# Minibinder design against molybdopterin adenylyltransferase

The target was molybdopterin adenylyltransferase from the Terrabacteria group.

Target sequence: MIKIAVVTISDSASRGQRESTSDKVIAEMVKNIGSVESQIIIPDELDTIVECLQKLADENFMDIILTTGGTGLSPRDVTPEATYKVIDREIIGIPEKMRIETSKYSPNAILSRAVAGTRKDTLIINLPGSPKAVKECLGTILPVLVHTVDVIKGRVVRCGG

Starting minibinder: MVKIKLAFDPKKKRYVPINVRDKDGNPKTFFLRKFEEKDQEELEEIAENLVKRGYTIEGVELE

The predicted pose of the binder on its target:
């Protein structure tokens, strides 16, 4: 069973000042792929994001960590920087595909600074903050998530493509 | 009325994370940030906001 964590990164949601719905969208979309073991809401603080991702990967042994929020150009948007500090290898194609496909719906998609990569056996993917953008981005990559985890764990000797 | 109680850990000198359930019963965790005793008013405000939005706080009472 693939273990999935969903991490919401939002100052206002972490203070209870705003309801978070993007995490519900993510959980529903991945329910047939794996078990959502953890749903966490944290502020846009670099060290907090790094510690959260490290714990989920290193101590809780998550197979997939999906973050939502903090990938734009605001001064408070630091999710990509936190993710770079955590991953061993970057997977450039995942955020590229998400930007290409979602640019069909919004010209602002190219402003996303989302990152994807691996930390040991854990796949980490940044998703945008809004529920609509999450549905568009995650829907684009959803078909390959299981195969990606299998490749990371060394269960597949050939990678497609 | 549900009262939210924040547990202070004297060894770590911080409050522990608050575990909640949303209206649909899904578990969520808040407060991964280390909070010190001086932050108690901020934590109480956050916990009260969560209750107002319909979260159920598990195993913690605010007094």
């Amino acid at each position: 069973m693939i273990k999935i964590a969903v991490v919401t990164i939002s100052d206002s949601a972490s203070r209870g000042q705003r309801e978070s719905t993007s995490d519900k969208v993510i959980a529903e979309m991945v329910k047939n792929i794996g078990s959502v073991e953890s749903q966490i809401i944290i502020p846009d603080e670099l060290d907090t994001i790094v510690e959260c991702l490290q714990k989920l990967a290193d101590e809780n042994f998550m197979d997939i960590i999906l973050t939502t929020g903090g990938t734009g150009l605001s001064p408070r948007d630091v999710t990509p920087e936190a993710t770079y500090k955590v991953i061993d290898r970057e997977i450039i194609g995942i955020p590229e595909k998400m930007r290409i496909e979602t640019s069909k719906y919004s010209p602002n998609a190219i402003l996303s600074r989302a990152v994807a990569g691996t930390r040991k056996d854990t796949l980490i993917i940044n998703l945008p903050g809004s529920p609509k953008a999450v549905k568009e981005c995650l829907g684009t990559i959803l078909p390959v998530l299981v195969h990606t985890v299998d490749v990371i764990k060394g269960r597949v000797v050939r990678c497609g493509g | 009325m549900v009262k939210i109680k924040l547990a202070f850990d004297p060894k770590k000198k911080r409050y522990v994370p608050i575990n909640v359930r949303d209206k649909d019963g899904n578990p969520k965790t808040f407060f991964l940030r280390k909070f010190e005793e001086k932050d108690q008013e901020e934590l109480e405000e956050i916990a009260e906001n969560l209750v107002k939005r319909g979260y159920t706080i598990e195993g913690v009472e605010l007094e």

Every structure and binding outcome here came from computation, with no experimental measurement behind it.

## The helix against the target's Gly16 loop

Step 1 was R53L. The binder's helical Arg53 had hydrogen-bonded to the backbone of target Gly16 and Gln17 and packed on Arg18. For this variant, the predicted strength of binding grew, and it became the parent. Leu53 rested on Gly16, while binder Lys28 gained packing on target Ile41 but came close to the like charge of Lys24. Removing a positive charge from beside the target's Arg18 may have outweighed the lost hydrogen bonds.

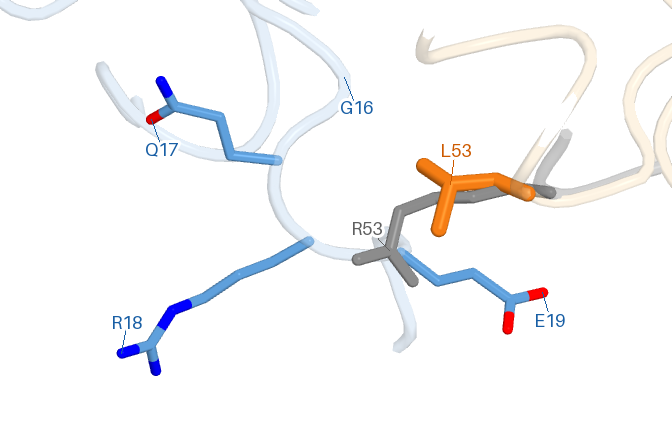
R53L near target Gly16 to Glu19, with the old side chain gray, the new one orange and target residues blue. Only one of the repeated predictions is pictured each time, with dashes for its possible hydrogen bonds; only those that persist from model to model count as bonds in the text.

Step 2 was I4V+A7N+L50N. Binder Ile4 and Ala7, in a loop, had no lasting target contact, and Leu50 on the helix grazed target Gly16. The predicted call was reduced binding, so the parent stayed. The variant could not be placed reliably on the target. Losing the nonpolar Leu50 was a plausible cause, but the edits were not separated.

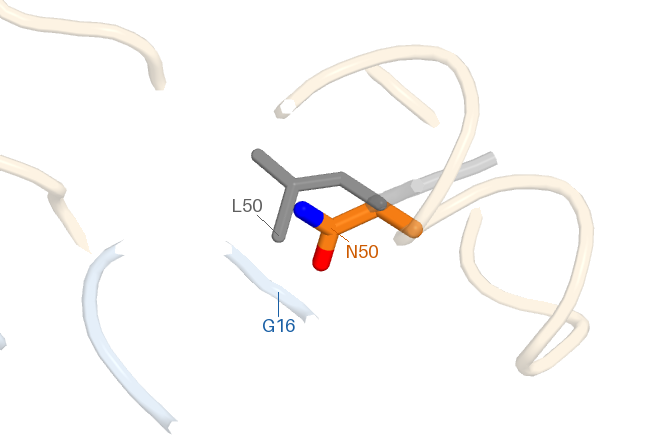
L50N beside target Gly16.

## The paired strand and nearby loops

Step 3 was N26V+F31I, both in the binder's second strand, which paired with the target strand running from Gln39 to Ile42. Asn26 had no regular contact, while Phe31 packed on target Ile40 and Ile42 and made a backbone hydrogen bond with Ile41. The computed verdict was improved binding, and both edits were kept. Ile31 held the same contacts, and Val26 brushed target Gln39. Valine and isoleucine both favor strands, so either may have steadied the pairing.

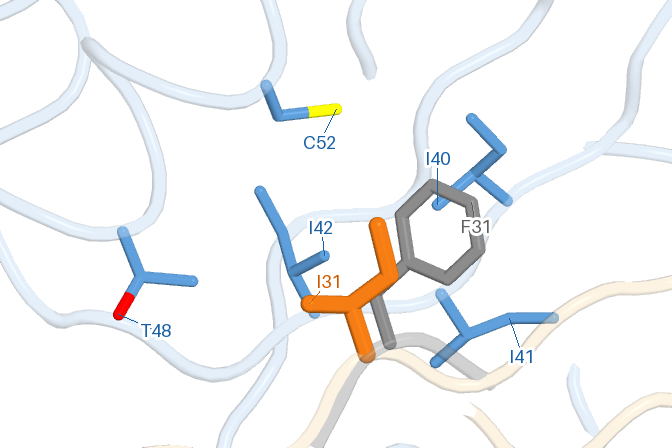
F31I among target Ile40, Ile41, Ile42, Thr48 and Cys52.

Step 4 was K28G. Binder Lys28, on the same strand, had formed a salt bridge with target Asp23 and lain against Gln39 and Ile41. Modelling judged the edit highly detrimental, and it was dropped. No dependable pose emerged. Glycine removed both the charge and the aliphatic stem that did the packing, and its flexibility may also have loosened the strand.

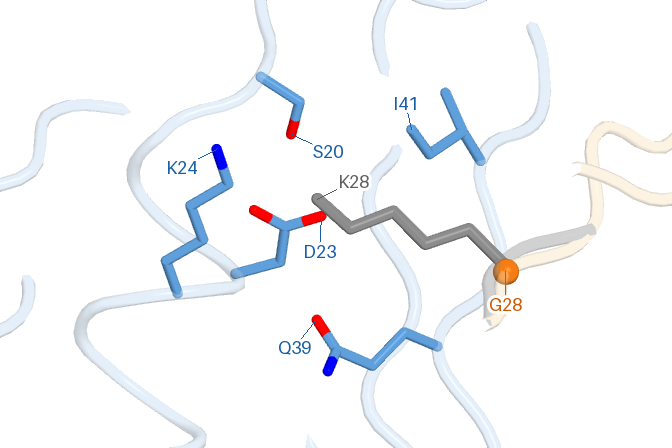
K28G with target Ser20, Asp23, Lys24, Gln39 and Ile41.

Step 5 was K5S+R14Q+Y15K+L32Y. The binder's loop residues Lys5, Arg14 and Tyr15 had no stable contacts, and Leu32 on the strand only skimmed target Ser14. Predicted binding strength grew greatly, making this the new parent.

Binder Lys15 formed a salt bridge with target Glu51. Tyr32 packed on target Ser14, Arg15 and Pro43 and hydrogen-bonded to Arg15, while Ser5 and Gln14 stayed uninvolved. Binder Phe30 also reached target Ala13, though Ile31 lost its packing on Ile40. The new charge pair and the broader ring were the likeliest contributors, but their shares were unknown.

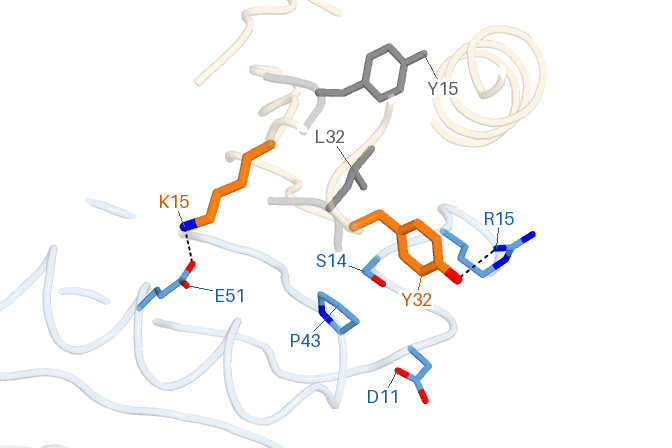
L32Y and Y15K with target Asp11, Ser14, Arg15, Pro43 and Glu51.

Step 6 was F30W. The binder's Phe30 had packed on target Ala13, Ser14 and Ile41. The predicted call was much weaker binding, and the parent stood. Trp30 still lay on Ser14 and Ile41 and hydrogen-bonded to the backbone of Ala13 and Ser14, and salt bridges appeared at target Lys24 and Glu19. However, binder Tyr32 lost its packing on Ser14 and its hydrogen bond to Arg15, and Lys28 left target Gln39. The larger ring probably disturbed its neighbors' fit.

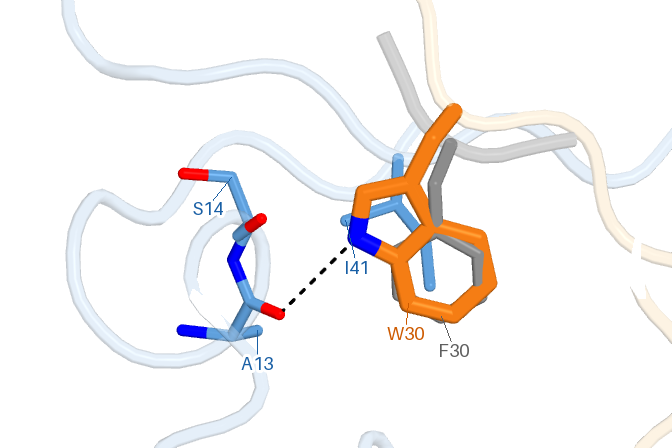
F30W against target Ala13, Ser14 and Ile41.

Step 7 was A7D+Q40I. Neither the binder's loop residue Ala7 nor its helical Gln40 had consistently touched the target. The modelled verdict was improved binding, and both edits joined the parent. The new residues made no steady contact either, so the contacts did not explain the gain.

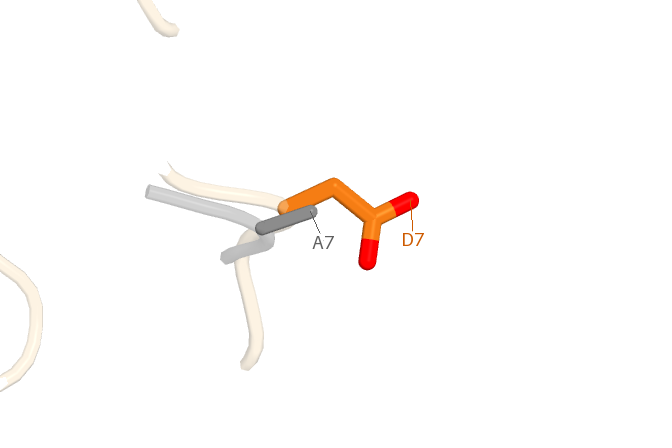
A7D, with no target residue near enough to draw.

## Strand and helix around the target's Ser14 and Arg15

Step 8 was Y32L+I46L+L53M. Binder Tyr32 had lain on target Ser14, Arg15 and Pro43, with a hydrogen bond to Arg15. On the helix, Ile46 packed on Arg15, and Leu53 on Gly16 and Arg18. The set was predicted to be strongly detrimental and was discarded. No trustworthy pose was found. Earlier parents had docked with Leu32, so that reversion alone seemed an incomplete explanation, and the reshaped helix face may have added to the loss.

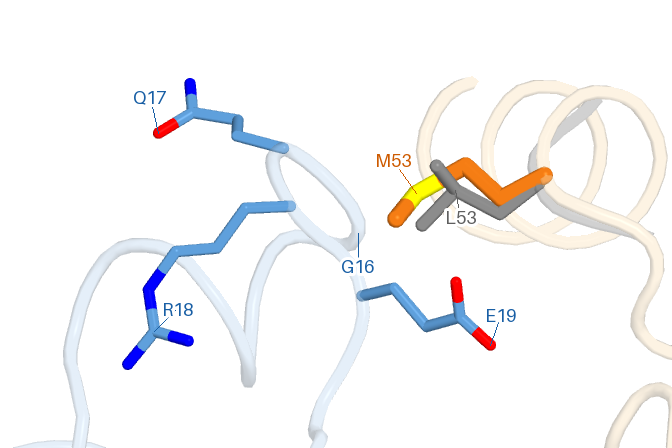
L53M near target Gly16 to Glu19, with the variant laid onto the parent's pose.

Step 9 was I46D+L50Q. On the binder's helix, Ile46 had rested on target Arg15 and Leu50 on Gly16. The computed strength of binding shrank sharply, leaving the parent in place. Asp46 only grazed Ser14 and Arg15, forming no salt bridge, and Gln50 hydrogen-bonded to the backbone of Ala13 and Ser14. Binder Lys34 gained a salt bridge with target Glu51, but Lys28 came off Ile41 and Tyr32 off Pro43. The polar pair apparently could not replace nonpolar packing, even next to an arginine.

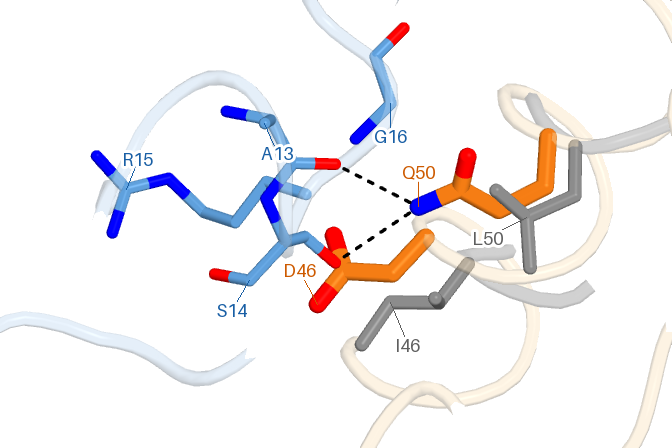
L50Q and I46D beside target Ala13, Ser14, Arg15 and Gly16.

Step 10 was F30N+I46W. Binder Phe30 had covered target Ala13, Ser14 and Ile41, and Ile46 had leaned on Arg15. The prediction was heavily reduced binding, and neither edit was kept. The variant had no convincing placement. Asparagine may have left the Phe30 site underfilled, tryptophan may have crowded Arg15, or both.

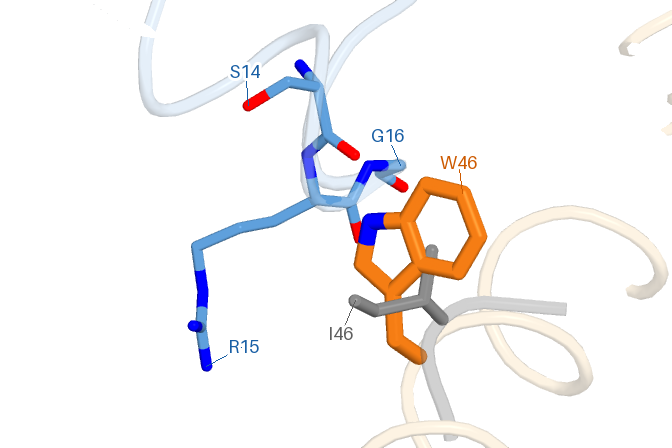
I46W near target Ser14, Arg15 and Gly16, with the variant laid onto the parent's pose.

Step 11 was F30A+I31W. Binder Phe30 had packed on target Ala13, Ser14 and Ile41, and Ile31 made its backbone hydrogen bond with Ile41. The computed verdict was far weaker binding, so the parent remained. Trp31 kept that bond and packed on target Ile42 and Cys52, but Ala30 hardly reached Ile41, and binder Lys28 lost its packing there. Neighboring strand residues point in opposite directions, so bulk at position 31 probably could not fill the space left at 30. New salt bridges to target Glu19 and Lys24 did not compensate.

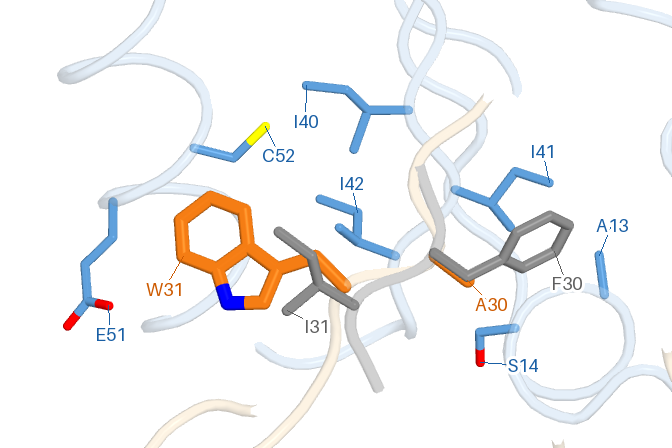
I31W and F30A with target Ala13, Ser14, Ile40 to Ile42, Glu51 and Cys52.

Step 12 was D22L+L50M. Asp22, in the binder's first strand, had lightly touched target Lys24, and Leu50 packed on Gly16. Modelling found the pair very detrimental, and it was set aside. Leu22 brushed target Glu19, which binder Leu53 also reached, and Met50 still lay on Gly16. However, binder Glu42 lost its salt bridge with target Arg15, and Tyr32 its packing on Ser14. A shift of the helix might have been responsible, though it could not be assigned to either edit.

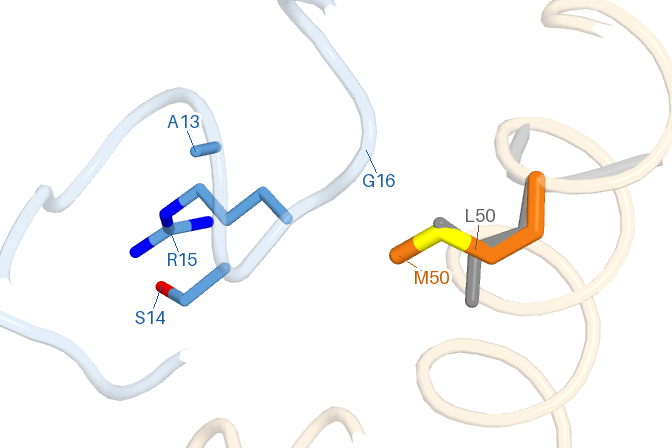
L50M near target Ala13, Ser14, Arg15 and Gly16.

Step 13 was K28R+F30W+N49S. Binder Lys28 had paired with target Asp23 and packed on Gln39 and Ile41, and Phe30 lay on Ala13, Ser14 and Ile41. Asn49, on the helix, hydrogen-bonded to the backbone of target Arg15 and packed on Gly16. Predicted binding strength fell steeply, and the parent was retained. No reliable pose was obtained. F30W had already been costly alone, so this step said little about the other two edits.

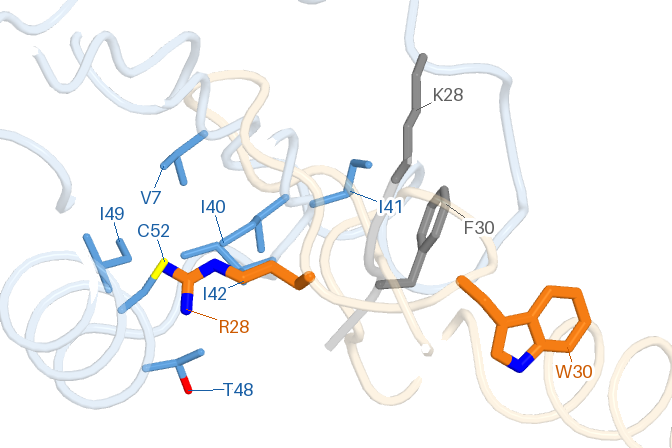
K28R and F30W, with the variant laid onto the parent's pose and target Val7, Ile40 to Ile42, Thr48, Ile49 and Cys52 drawn.

Step 14 was I31T+Y32M. Binder Ile31 had made the backbone bond to target Ile41, and Tyr32 had engaged Ser14, Arg15 and Pro43. The predicted call was greatly reduced binding, and the edits were not adopted. The binder took a different pose, with Thr31 grazing target Asp11 and Met32 packing on Asp11 and Pro43. Losing nonpolar bulk at 31 together with the ring at 32 may have undone the strand pairing.

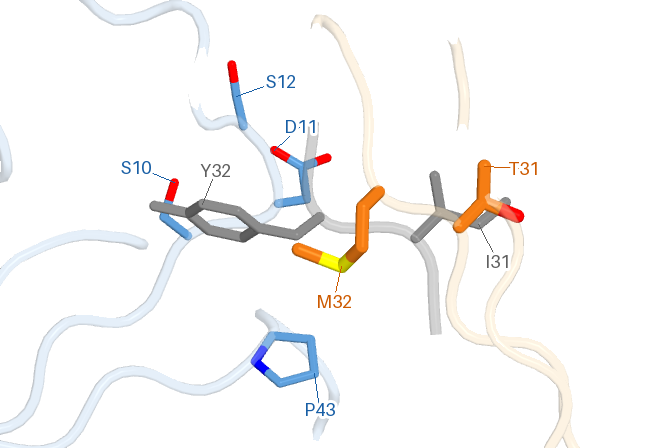
Y32M and I31T near target Ser10, Asp11, Ser12 and Pro43, with the parent laid onto the new pose.

## The rim near the target's Glu45 to Lys55

Step 15 was P17F+E36R+E63Q. Pro17 in the binder's first strand and Glu36 in a loop had no persistent contact, while the terminal Glu63 formed a salt bridge with target Lys55. The modelled verdict was improved binding, and this became the parent.

Phe17 just touched Lys55, and Arg36 and Gln63 made no steady contact. Binder Lys28 gained a hydrogen bond to target Ser20, and Ile31 packed on target Ile40 and Ile42, while Tyr32 let go of Arg15 and Pro43. The gain may have come indirectly, from a better-seated strand.

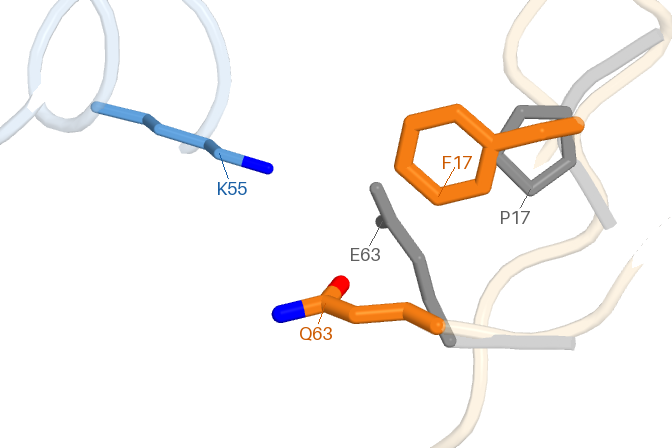
E63Q and P17F beside target Lys55.

Step 16 was K34Q+F35W, in the loop after the binder's paired strand. Lys34 had packed on target Glu45, and Phe35 had no regular contact. The pair was predicted to be detrimental and was left out. Neither new residue held a target contact, and binder Arg33 lost its packing on target Asp47 and Glu51. The loop probably sat less well on this acidic patch, through the lost charge, the larger ring or both.

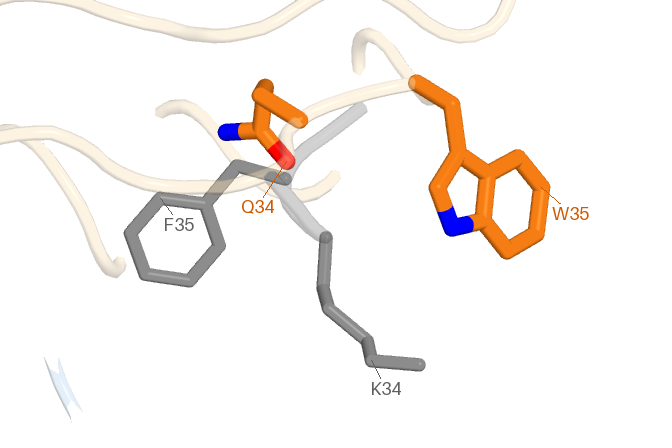
K34Q and F35W, with the parent laid onto the new pose and no target residue near enough to draw.

## The resulting interface

The best design was the one from step 15, carrying the edits of steps 1, 3, 5, 7 and 15. It was predicted to bind far better than the starting design, with a confidently modelled interface.

Final sequence: MVKISLDFDPKKKQKVFINVRDKDGVPKTFIYRKFREKDIEELEEIAENLVKLGYTIEGVELQ

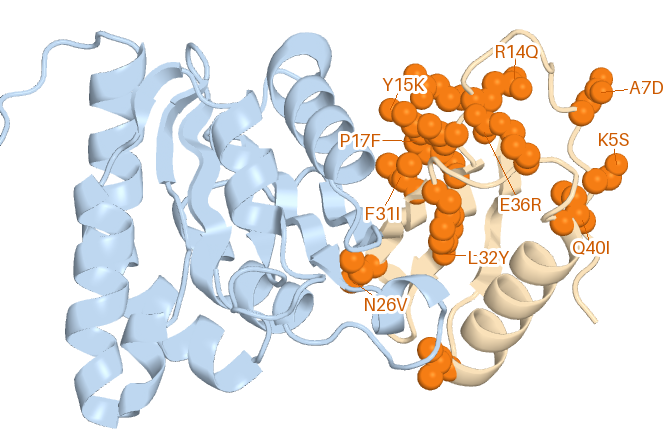
The whole final complex, with the target pale blue, the binder pale orange and side chains changed from the start as orange spheres.

The predictions favored a binder strand whose Thr29 and Ile31 paired with the target backbone at Gln39 and Ile41. Along it, they favored lysine at 28 for target Asp23 and Ser20, phenylalanine at 30 over Ser14 and Ile41, isoleucine at 31 on Ile40 and Ile42, and tyrosine at 32 against Ser14. Single edits isolated the preferences at 28 and 30, while the other two rested on combined edits.

On the helix, the favored design placed nonpolar Ile46, Leu50 and Leu53 against target Arg15, Gly16 and Arg18, with Glu42 pairing with Arg15 and Asn49 bonding to its backbone. Positive binder residues Lys15, Arg33 and Lys34 faced the target's acidic Glu45, Asp47 and Glu51, and binder Tyr55 reached target Glu19 and Ser20.

The predictions argued against glycine at binder position 28, tryptophan at 30 and arginine at 53. Less directly, they disfavored small residues at 30, polar ones at 46 and 50, and giving up the ring at 32. Extra hydrogen bonds or salt bridges did not rescue variants that lost the central packing.